Client: My target is a Transcobalamin-like C-terminal domain-containing protein from Aspidochirotida, possibly just one domain of it: MATEDAVVLFTLEVVDLVHGGAPVTYNDVAVKGENLYHAMCQLEAKPGSNFTFQSLLTSYGHYITVINGLSKDDANDNYWTIRIGNLDHWAPVGVDEFYPKQGDKYIFAFTHIKGEHANTVKM

The starting design is an 81-residue minibinder: SEEEEEEEEELLEILRPELEEFLDVLSSKIPPMLVMKIRSYYKRKGISSREELRKFFKDALQEFREFFTEEEIEEILKKFD

Computed backbone of the complex, before any changes:
């Protein structure tokens, strides 16, 4: 049967690959039948998490623009990206179509990506 | 003739290159993660006609018009008309 009521617990890591610094890790992030965007909303609302983010709602879903006060930078082509498990595995979809799996780790990586290579980003 | 009679196959050939050309134009002006989201949405919606494709291009340009001048938008729409 479907497990639509099952709570999923996953690890979310936030890392700045442009300026450096230690990753910030959020363990046991909980979500119940919802996508990664809703999980981020729940994590932000959780007292004491210190996780914050901003997004723009577009016709194509939510575009994540700021995480923990670090904003995308169009002038220097620095953007938030989503990785699965490790930095070499890029998520094929955005937060609205991404459904966390029990025990997984996902990484928001602030990454320098030149515009001319945008369509060659691995999925 | 079978190569030409399959209107759907010819539209697929035209639509594929045209979509990627449009996305390439967008990638010079808008953030690459937004281009990825647009491509993902296209795949999900299954655009199947040139009319749908042209509307798709108009809608994307309208939504992200802050990254373009009015002249650029007119030129892009004319190119993909």
């Amino acid at each position: 049967m479907a497990t639509e009521d099952a709570v999923v617990l996953f690890t979310l890591e936030v890392v700045d690959l442009v300026h450096g610094g230690a990753p910030v890790t959020y363990n046991d992030v909980a979500v119940k039948g919802e996508n990664l965007y809703h999980a981020m909303c729940q994590l932000e609302a959780k007292p004491g998490s210190n996780f914050t983010f901003q997004s723009l709602l577009t016709s194509y879903g939510h575009y994540i623009t700021v995480i923990n006060g670090l904003s995308k930078d169009d002038a220097n082509d620095n953007y938030w990206t989503i990785r699965i498990g490790n930095l070499d595995h890029w998520a094929p979809v955005g937060v609205d179509e991404f459904y966390p799996k029990q025990g997984d780790k996902y990484i928001f990586a602030f990454t320098h990506i030149k515009g001319e290579h945008a369509n060659t980003v691995k999925m | 003739s079978e190569e030409e009679e399959e209107e759907e196959e010819e539209l697929l050939e035209i639509l594929r290159p045209e979509l990627e050309e449009f996305l390439d134009v967008l990638s010079s002006k808008i953030p690459p993660m937004l281009v990825m989201k647009i491509r993902s949405y296209y795949k999900r919606k299954g655009i199947s006609s040139r009319e749908e494709l042209r509307k798709f291009f108009k809608d994307a340009l309208q939504e992200f018009r802050e990254f373009f001048t009015e002249e650029e938008i007119e030129e892009i729409l004319k190119k993909f008309d």

How does it sit?

Consultant: All the structures and binding outcomes here are computed predictions, with no assay behind them. The binder leans mainly on its second helix. Its P31, P32, M33 and L34 cover a patch formed by target Y63, Y79, T81 and I113. Binder K37, I38 and Y41 gather around target Y60, joined by A60 and F64 from the third helix. Binder K37 and R44 form salt bridges with target D96 and E97, respectively.

Client: Call the best design at each point the parent. Binder A60 hydrogen-bonds through its backbone to target Y60. Is A60K an upgrade?

Consultant: No, it's a predicted downgrade, so the parent stays. The mutant has no reliable bound arrangement. A backbone bond needs no long side chain, and lysine may crowd the tyrosine.

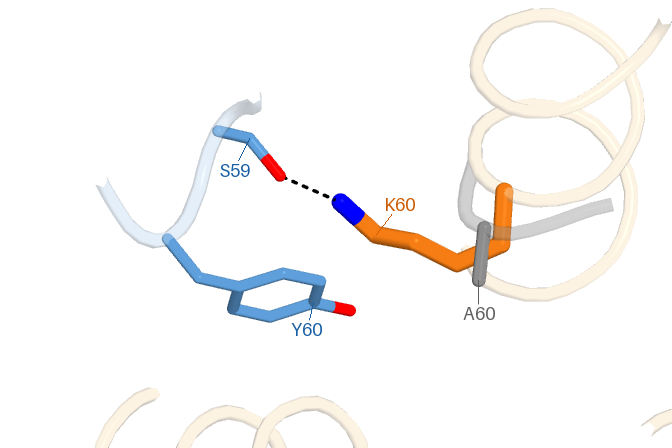
Binder A60K beside target S59 and Y60, with the old side chain gray, the new one orange and target residues blue. Here and below, any dashes link polar atoms that lie close in one sampled model; the description keeps to bonds found in a majority of the models.

Client: Binder Y41, in helix 2, rests against target Y60. Does Y41W compromise recognition?

Consultant: Yes, predicted recognition suffers, and tyrosine stays. The mutant's placement is uncertain, but tryptophan's larger ring may fit poorly among the residues surrounding target Y60.

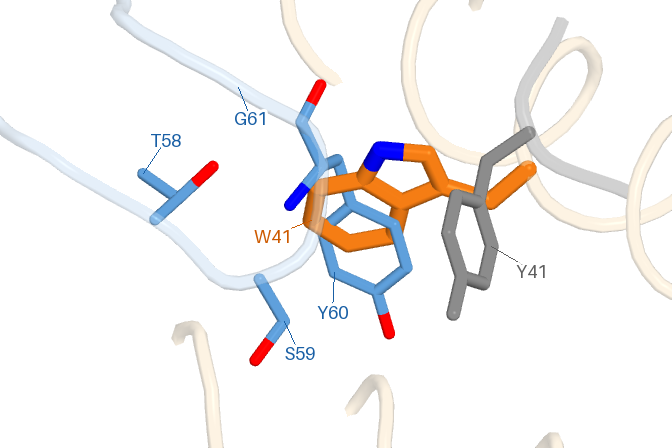
Binder Y41W overlaid on the parent's pose, with target T58, S59, Y60 and G61.

Client: Binder S28, in helix 1, has no lasting contact with the target. Is S28E harmful or helpful to the complex?

Consultant: Helpful, by prediction, and this mutant becomes the parent. The glutamate makes no consistent contact either, although binder R39 now meets target V121. Any benefit seems indirect; the contacts don't establish a cause.

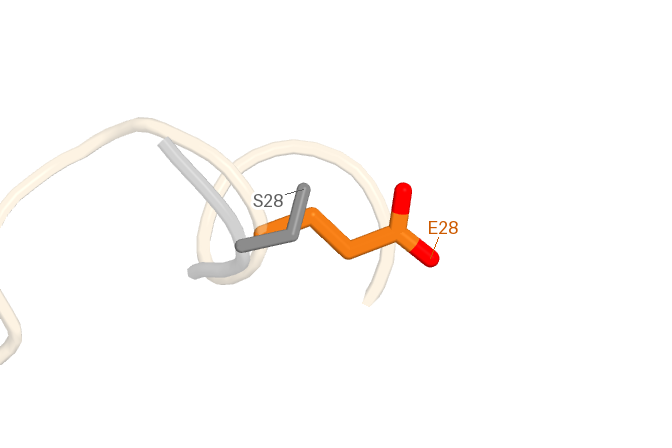
Binder S28E, with no target residue near enough to draw.

Client: Binder R44, in helix 2, lies against target E97 and pairs with its charge. Would R44F disrupt binding?

Consultant: Yes, modelled binding is severely disrupted, and the parent is kept. No trustworthy complex emerges. Phenylalanine cannot form the salt bridge and probably leaves the target's carboxylate beside an unsuitable, oily ring.

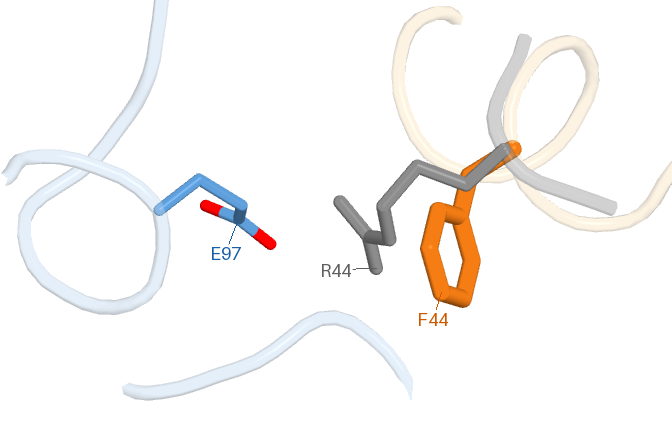
Binder R44F beside target E97.

Client: One mutant combines E20S, D24E, R44Y and A60L. Binder E20 and D24, in helix 1, lack stable contacts, R44 pairs with target E97, and A60 grazes target Y60. Is affinity expected to increase?

Consultant: No, a large decrease is expected, with no dependable placement, so none is kept. Losing the salt bridge is a plausible contributor, given R44F, but these replacements can't be judged separately.

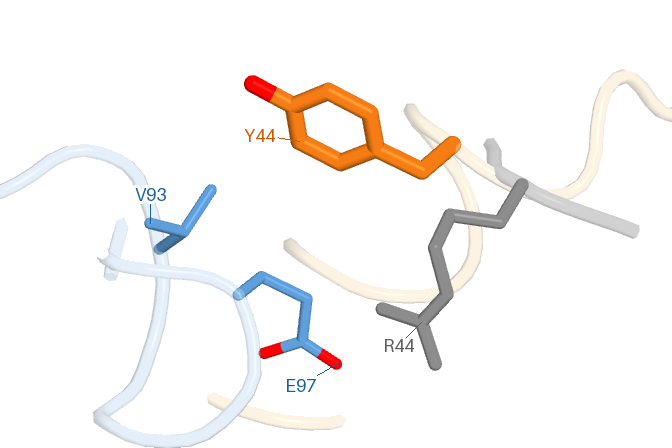
Binder R44Y with target V93 and E97.

Client: Binder L34, early in helix 2, sits against target Y63. How does predicted affinity change with L34F?

Consultant: It falls steeply, and leucine stays. The new contacts can't be assigned with confidence. Both side chains are hydrophobic, so the likely problem is the size or rigid shape of the ring.

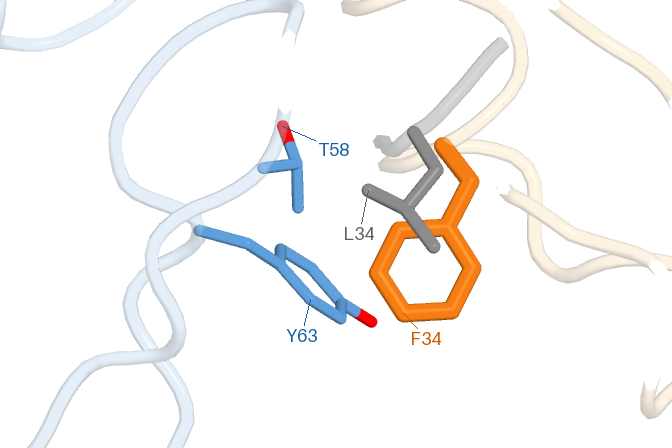
Binder L34F overlaid on the parent's pose, with target T58 and Y63.

Client: Take M33Y, K37T, I38G and R44Y, all in helix 2. Binder M33 touches target Y63 and T81, while K37 runs along target Y60 to Y63, bonding to the H62 backbone and D96. Binder I38 meets target Y60, and R44 pairs with target E97. Is this set an upgrade?

Consultant: No, it's a major predicted downgrade, without a credible docking arrangement, and the parent stands. Packing and charge pairing change together, and glycine may loosen the helix, so blame can't be assigned.

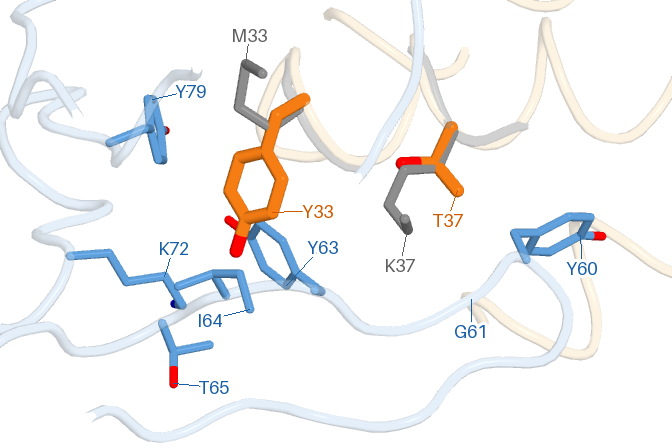
Binder K37T and M33Y overlaid on the parent's pose, with target residues including Y60, G61, Y63 and Y79.

Client: Now E20H, S27K, R39K and S40D. In helix 1, binder E20 has no regular partner and S27 brushes target H117. In helix 2, R39 touches target V121 and bonds to its backbone, while S40 skims target V93 and E97. Is recognition compromised?

Consultant: Yes, badly, according to the prediction, so the set is dropped. The bound geometry is unresolved. Aspartate might repel target E97, and lysine might lose arginine's backbone bond, but neither effect is isolated.

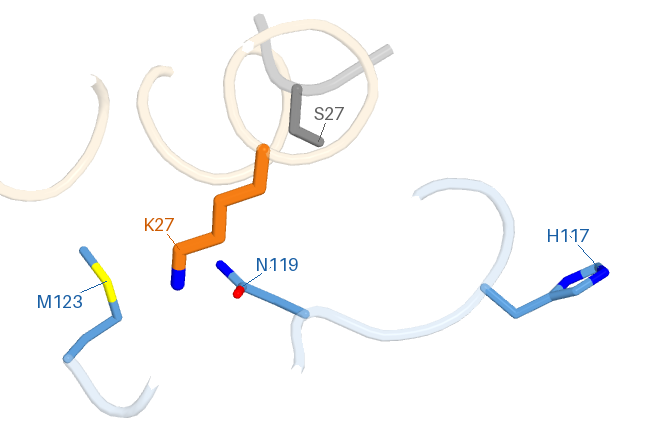
Binder S27K with target H117, N119 and M123.

Client: Binder K37 lies along target Y60 to Y63, hydrogen-bonds to the H62 backbone and forms a salt bridge with target D96. Is K37N harmful or helpful?

Consultant: It's predicted to be very helpful, and this becomes the parent. Asparagine keeps the Y60 contact and backbone bond but gives up the salt bridge. Binder M33 trades target T81 for I64 and I82, binder M36 gains target A91, and binder R39 stops packing against target V121. Perhaps tucking lysine's charge into this site costs more than the salt bridge repays, or the shorter residue lets the helix settle.

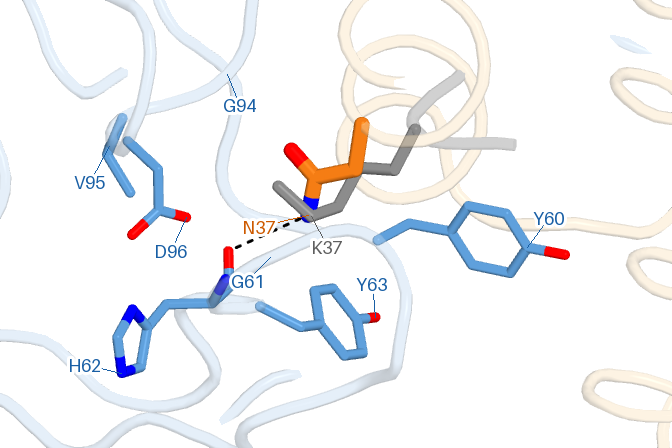
Binder K37N with target residues including Y60, H62, Y63 and D96.

Client: Consider E28L, P31W, R39V and Y41S. Binder E28 and R39 graze target G115 and P92, respectively. Binder P31, in the loop before helix 2, rests on target Y63 and Y79, and Y41 on target Y60. Would these disrupt binding?

Consultant: Yes, computed binding is greatly weakened, with no convincing complex, so the parent remains. Tryptophan could distort the loop, and serine removes an aromatic partner for target Y60, though their individual effects are unknown.

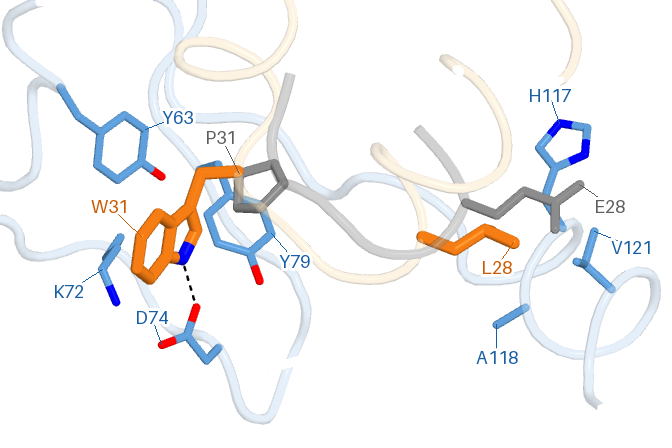
Binder P31W and E28L with target residues including Y63, Y79, H117 and A118.

Client: What about E2G, E8R, N37M and K58E? Binder E2 and E8 in helix 1 and K58 in helix 3 have no persistent target contacts. Binder N37 touches target Y60 and bonds to the H62 backbone. Should affinity increase?

Consultant: Yes, an increase is expected, and all four enter the parent. Methionine loses the hydrogen bond but lies along target Y60, G61, H62 and Y63. Binder E20 reaches target K122, and binder S40 switches its hydrogen bond from the target's G94 backbone to E97. Binder M33 regains target T81 in place of I64, and binder M36 leaves target A91. Methionine plausibly offers lysine's reach without its charge, but the other replacements may share the credit.

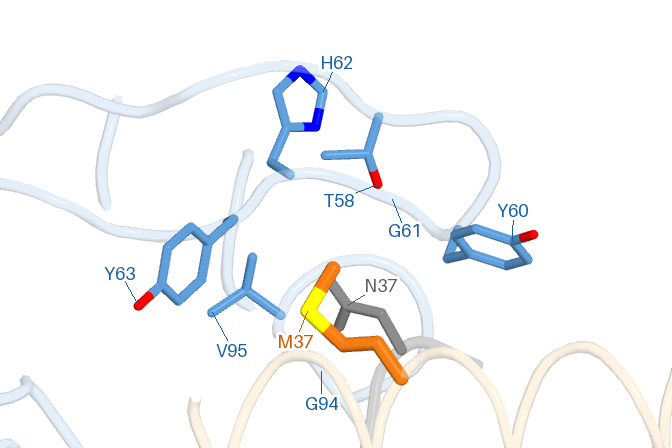
Binder N37M with target residues including Y60, G61, H62 and Y63.

Client: Binder E3, near the start of helix 1, doesn't consistently meet the target. Describe predicted affinity after E3L.

Consultant: It holds about steady, and the parent is retained. Leucine finds no partner either, which probably explains the indifference.

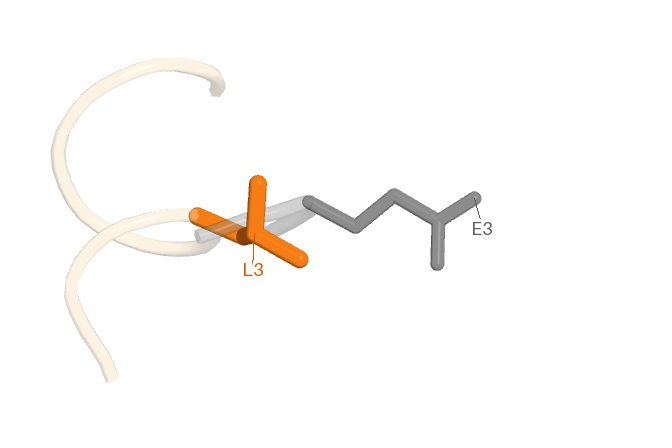
Binder E3L, with no target residue close enough to show.

Client: Another mutant carries E28Q, P32F, L34Y and R44H. Binder E28 has no settled contact. In helix 2, P32 nestles against target Y79 and I113, L34 meets target Y63, and R44 pairs with target E97. Is it an upgrade?

Consultant: No, a large downgrade is predicted, and nothing carries forward. Its position on the target is uncertain. Bulky rings and a lost charge pair would fit the results for L34F and R44F, without showing which matters here.

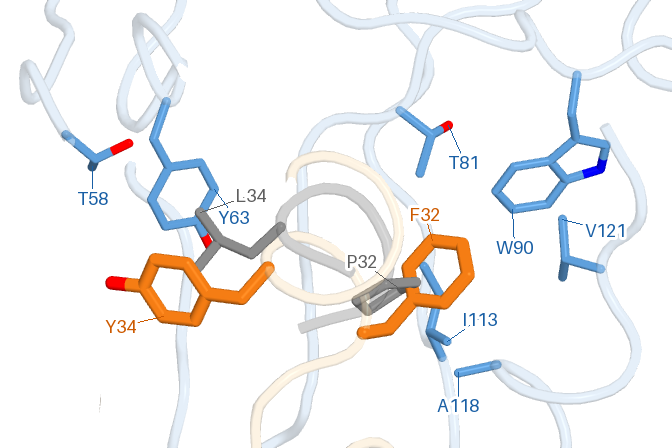
Binder P32F and L34Y with target residues including Y63, T81, W90 and I113.

Client: E28S restores serine where binder E28 has no firm target contact. Does it compromise recognition?

Consultant: No, predicted recognition is essentially unaffected, and the parent keeps glutamate. Serine brushes target E116, while binder E20 loses its packing and D24 its salt bridge with target K122, suggesting those are dispensable. Glutamate's earlier benefit may depend on the surrounding sequence.

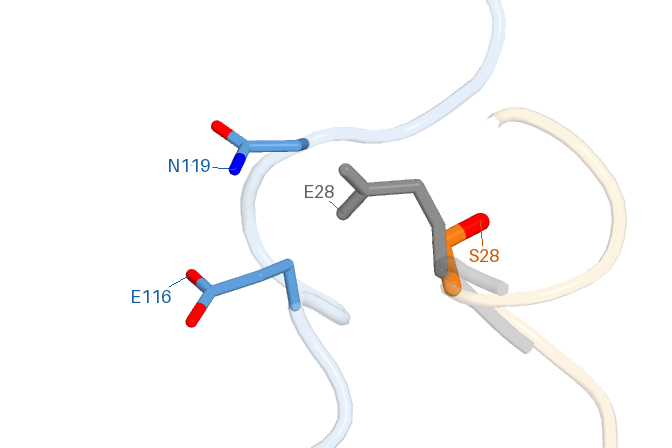
Binder E28S with target E116 and N119.

Client: Binder E63, in helix 3, contacts target T58, S59 and Y60, hydrogen-bonding to the backbone and side chain of S59. Is E63A harmful or helpful?

Consultant: Harmful in the prediction, so glutamate stays. Alanine only skims target S59 and Y60. Binder F64 gains target T58, and binder E20 loses its packing against target K122. The missing hydrogen bonds to S59 are the likeliest cause.

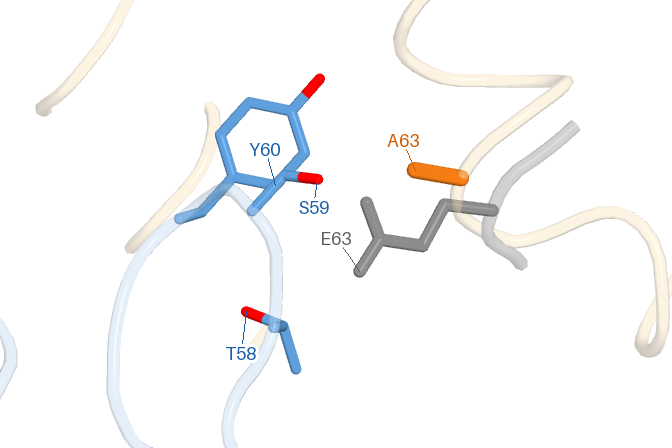
Binder E63A with target T58, S59 and Y60.

Client: Binder I38, in helix 2, presses against target Y60. Would I38R disrupt binding?

Consultant: Yes, predicted binding is strongly disrupted, and isoleucine stays. Arginine and binder Y42 both touch and hydrogen-bond to target Y60, yet binder E20, P31 and R44 lose packing against target K122, Y63 and E97, respectively. Accommodating a long, charged residue may unsettle the wider interface, outweighing the new bonds.

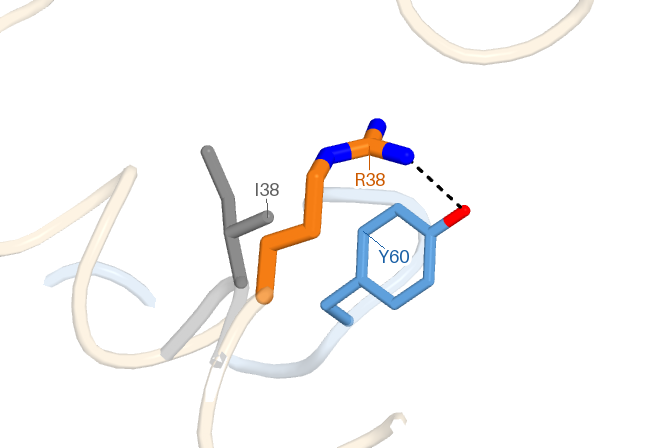
Binder I38R beside target Y60.

Client: Which design comes out best overall?

Consultant: The parent carrying E2G, E8R, S28E, K37M and K58E relative to the start. It is predicted to bind far better than the starting design, with a confidently modelled interface: SGEEEEEREELLEILRPELEEFLDVLSEKIPPMLVMMIRSYYKRKGISSREELRKFFEDALQEFREFFTEEEIEEILKKFD

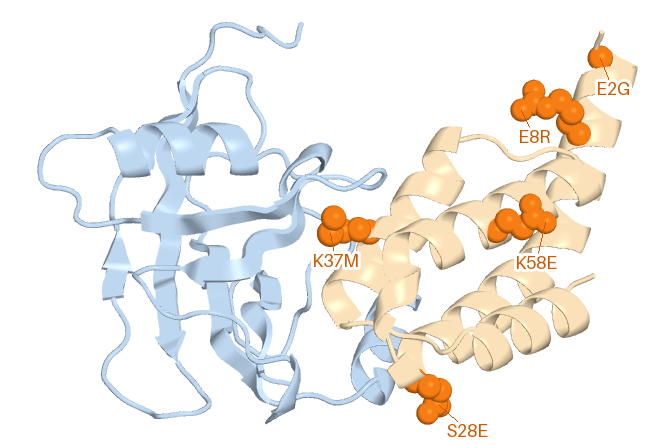
The whole final complex, with the target pale blue, the binder pale orange and side chains that differ from the start as orange spheres.

Client: What does this target want from a binder?

Consultant: The predictions favor closely fitted, uncharged side chains around its tyrosines. Binder M37, I38, Y41 and F64 surround target Y60, with small A60 alongside. Binder P31, P32, M33 and L34 cover the patch around target Y63 and Y79, and M36 lies against target P92 to G94. At binder position 37, asparagine is clearly preferred to lysine, and methionine appears in the best design, though its own contribution isn't isolated.

They also favor specific polar partners: arginine at binder position 44 for target E97, and glutamate at 63 for target S59. Binder position 3 tolerates leucine, and 28 takes serine or glutamate in the best design. The predictions argue against larger rings at binder positions 34 and 41, long positive side chains at 37, 38 and 60, and replacements that remove the polar bonds at 44 or 63.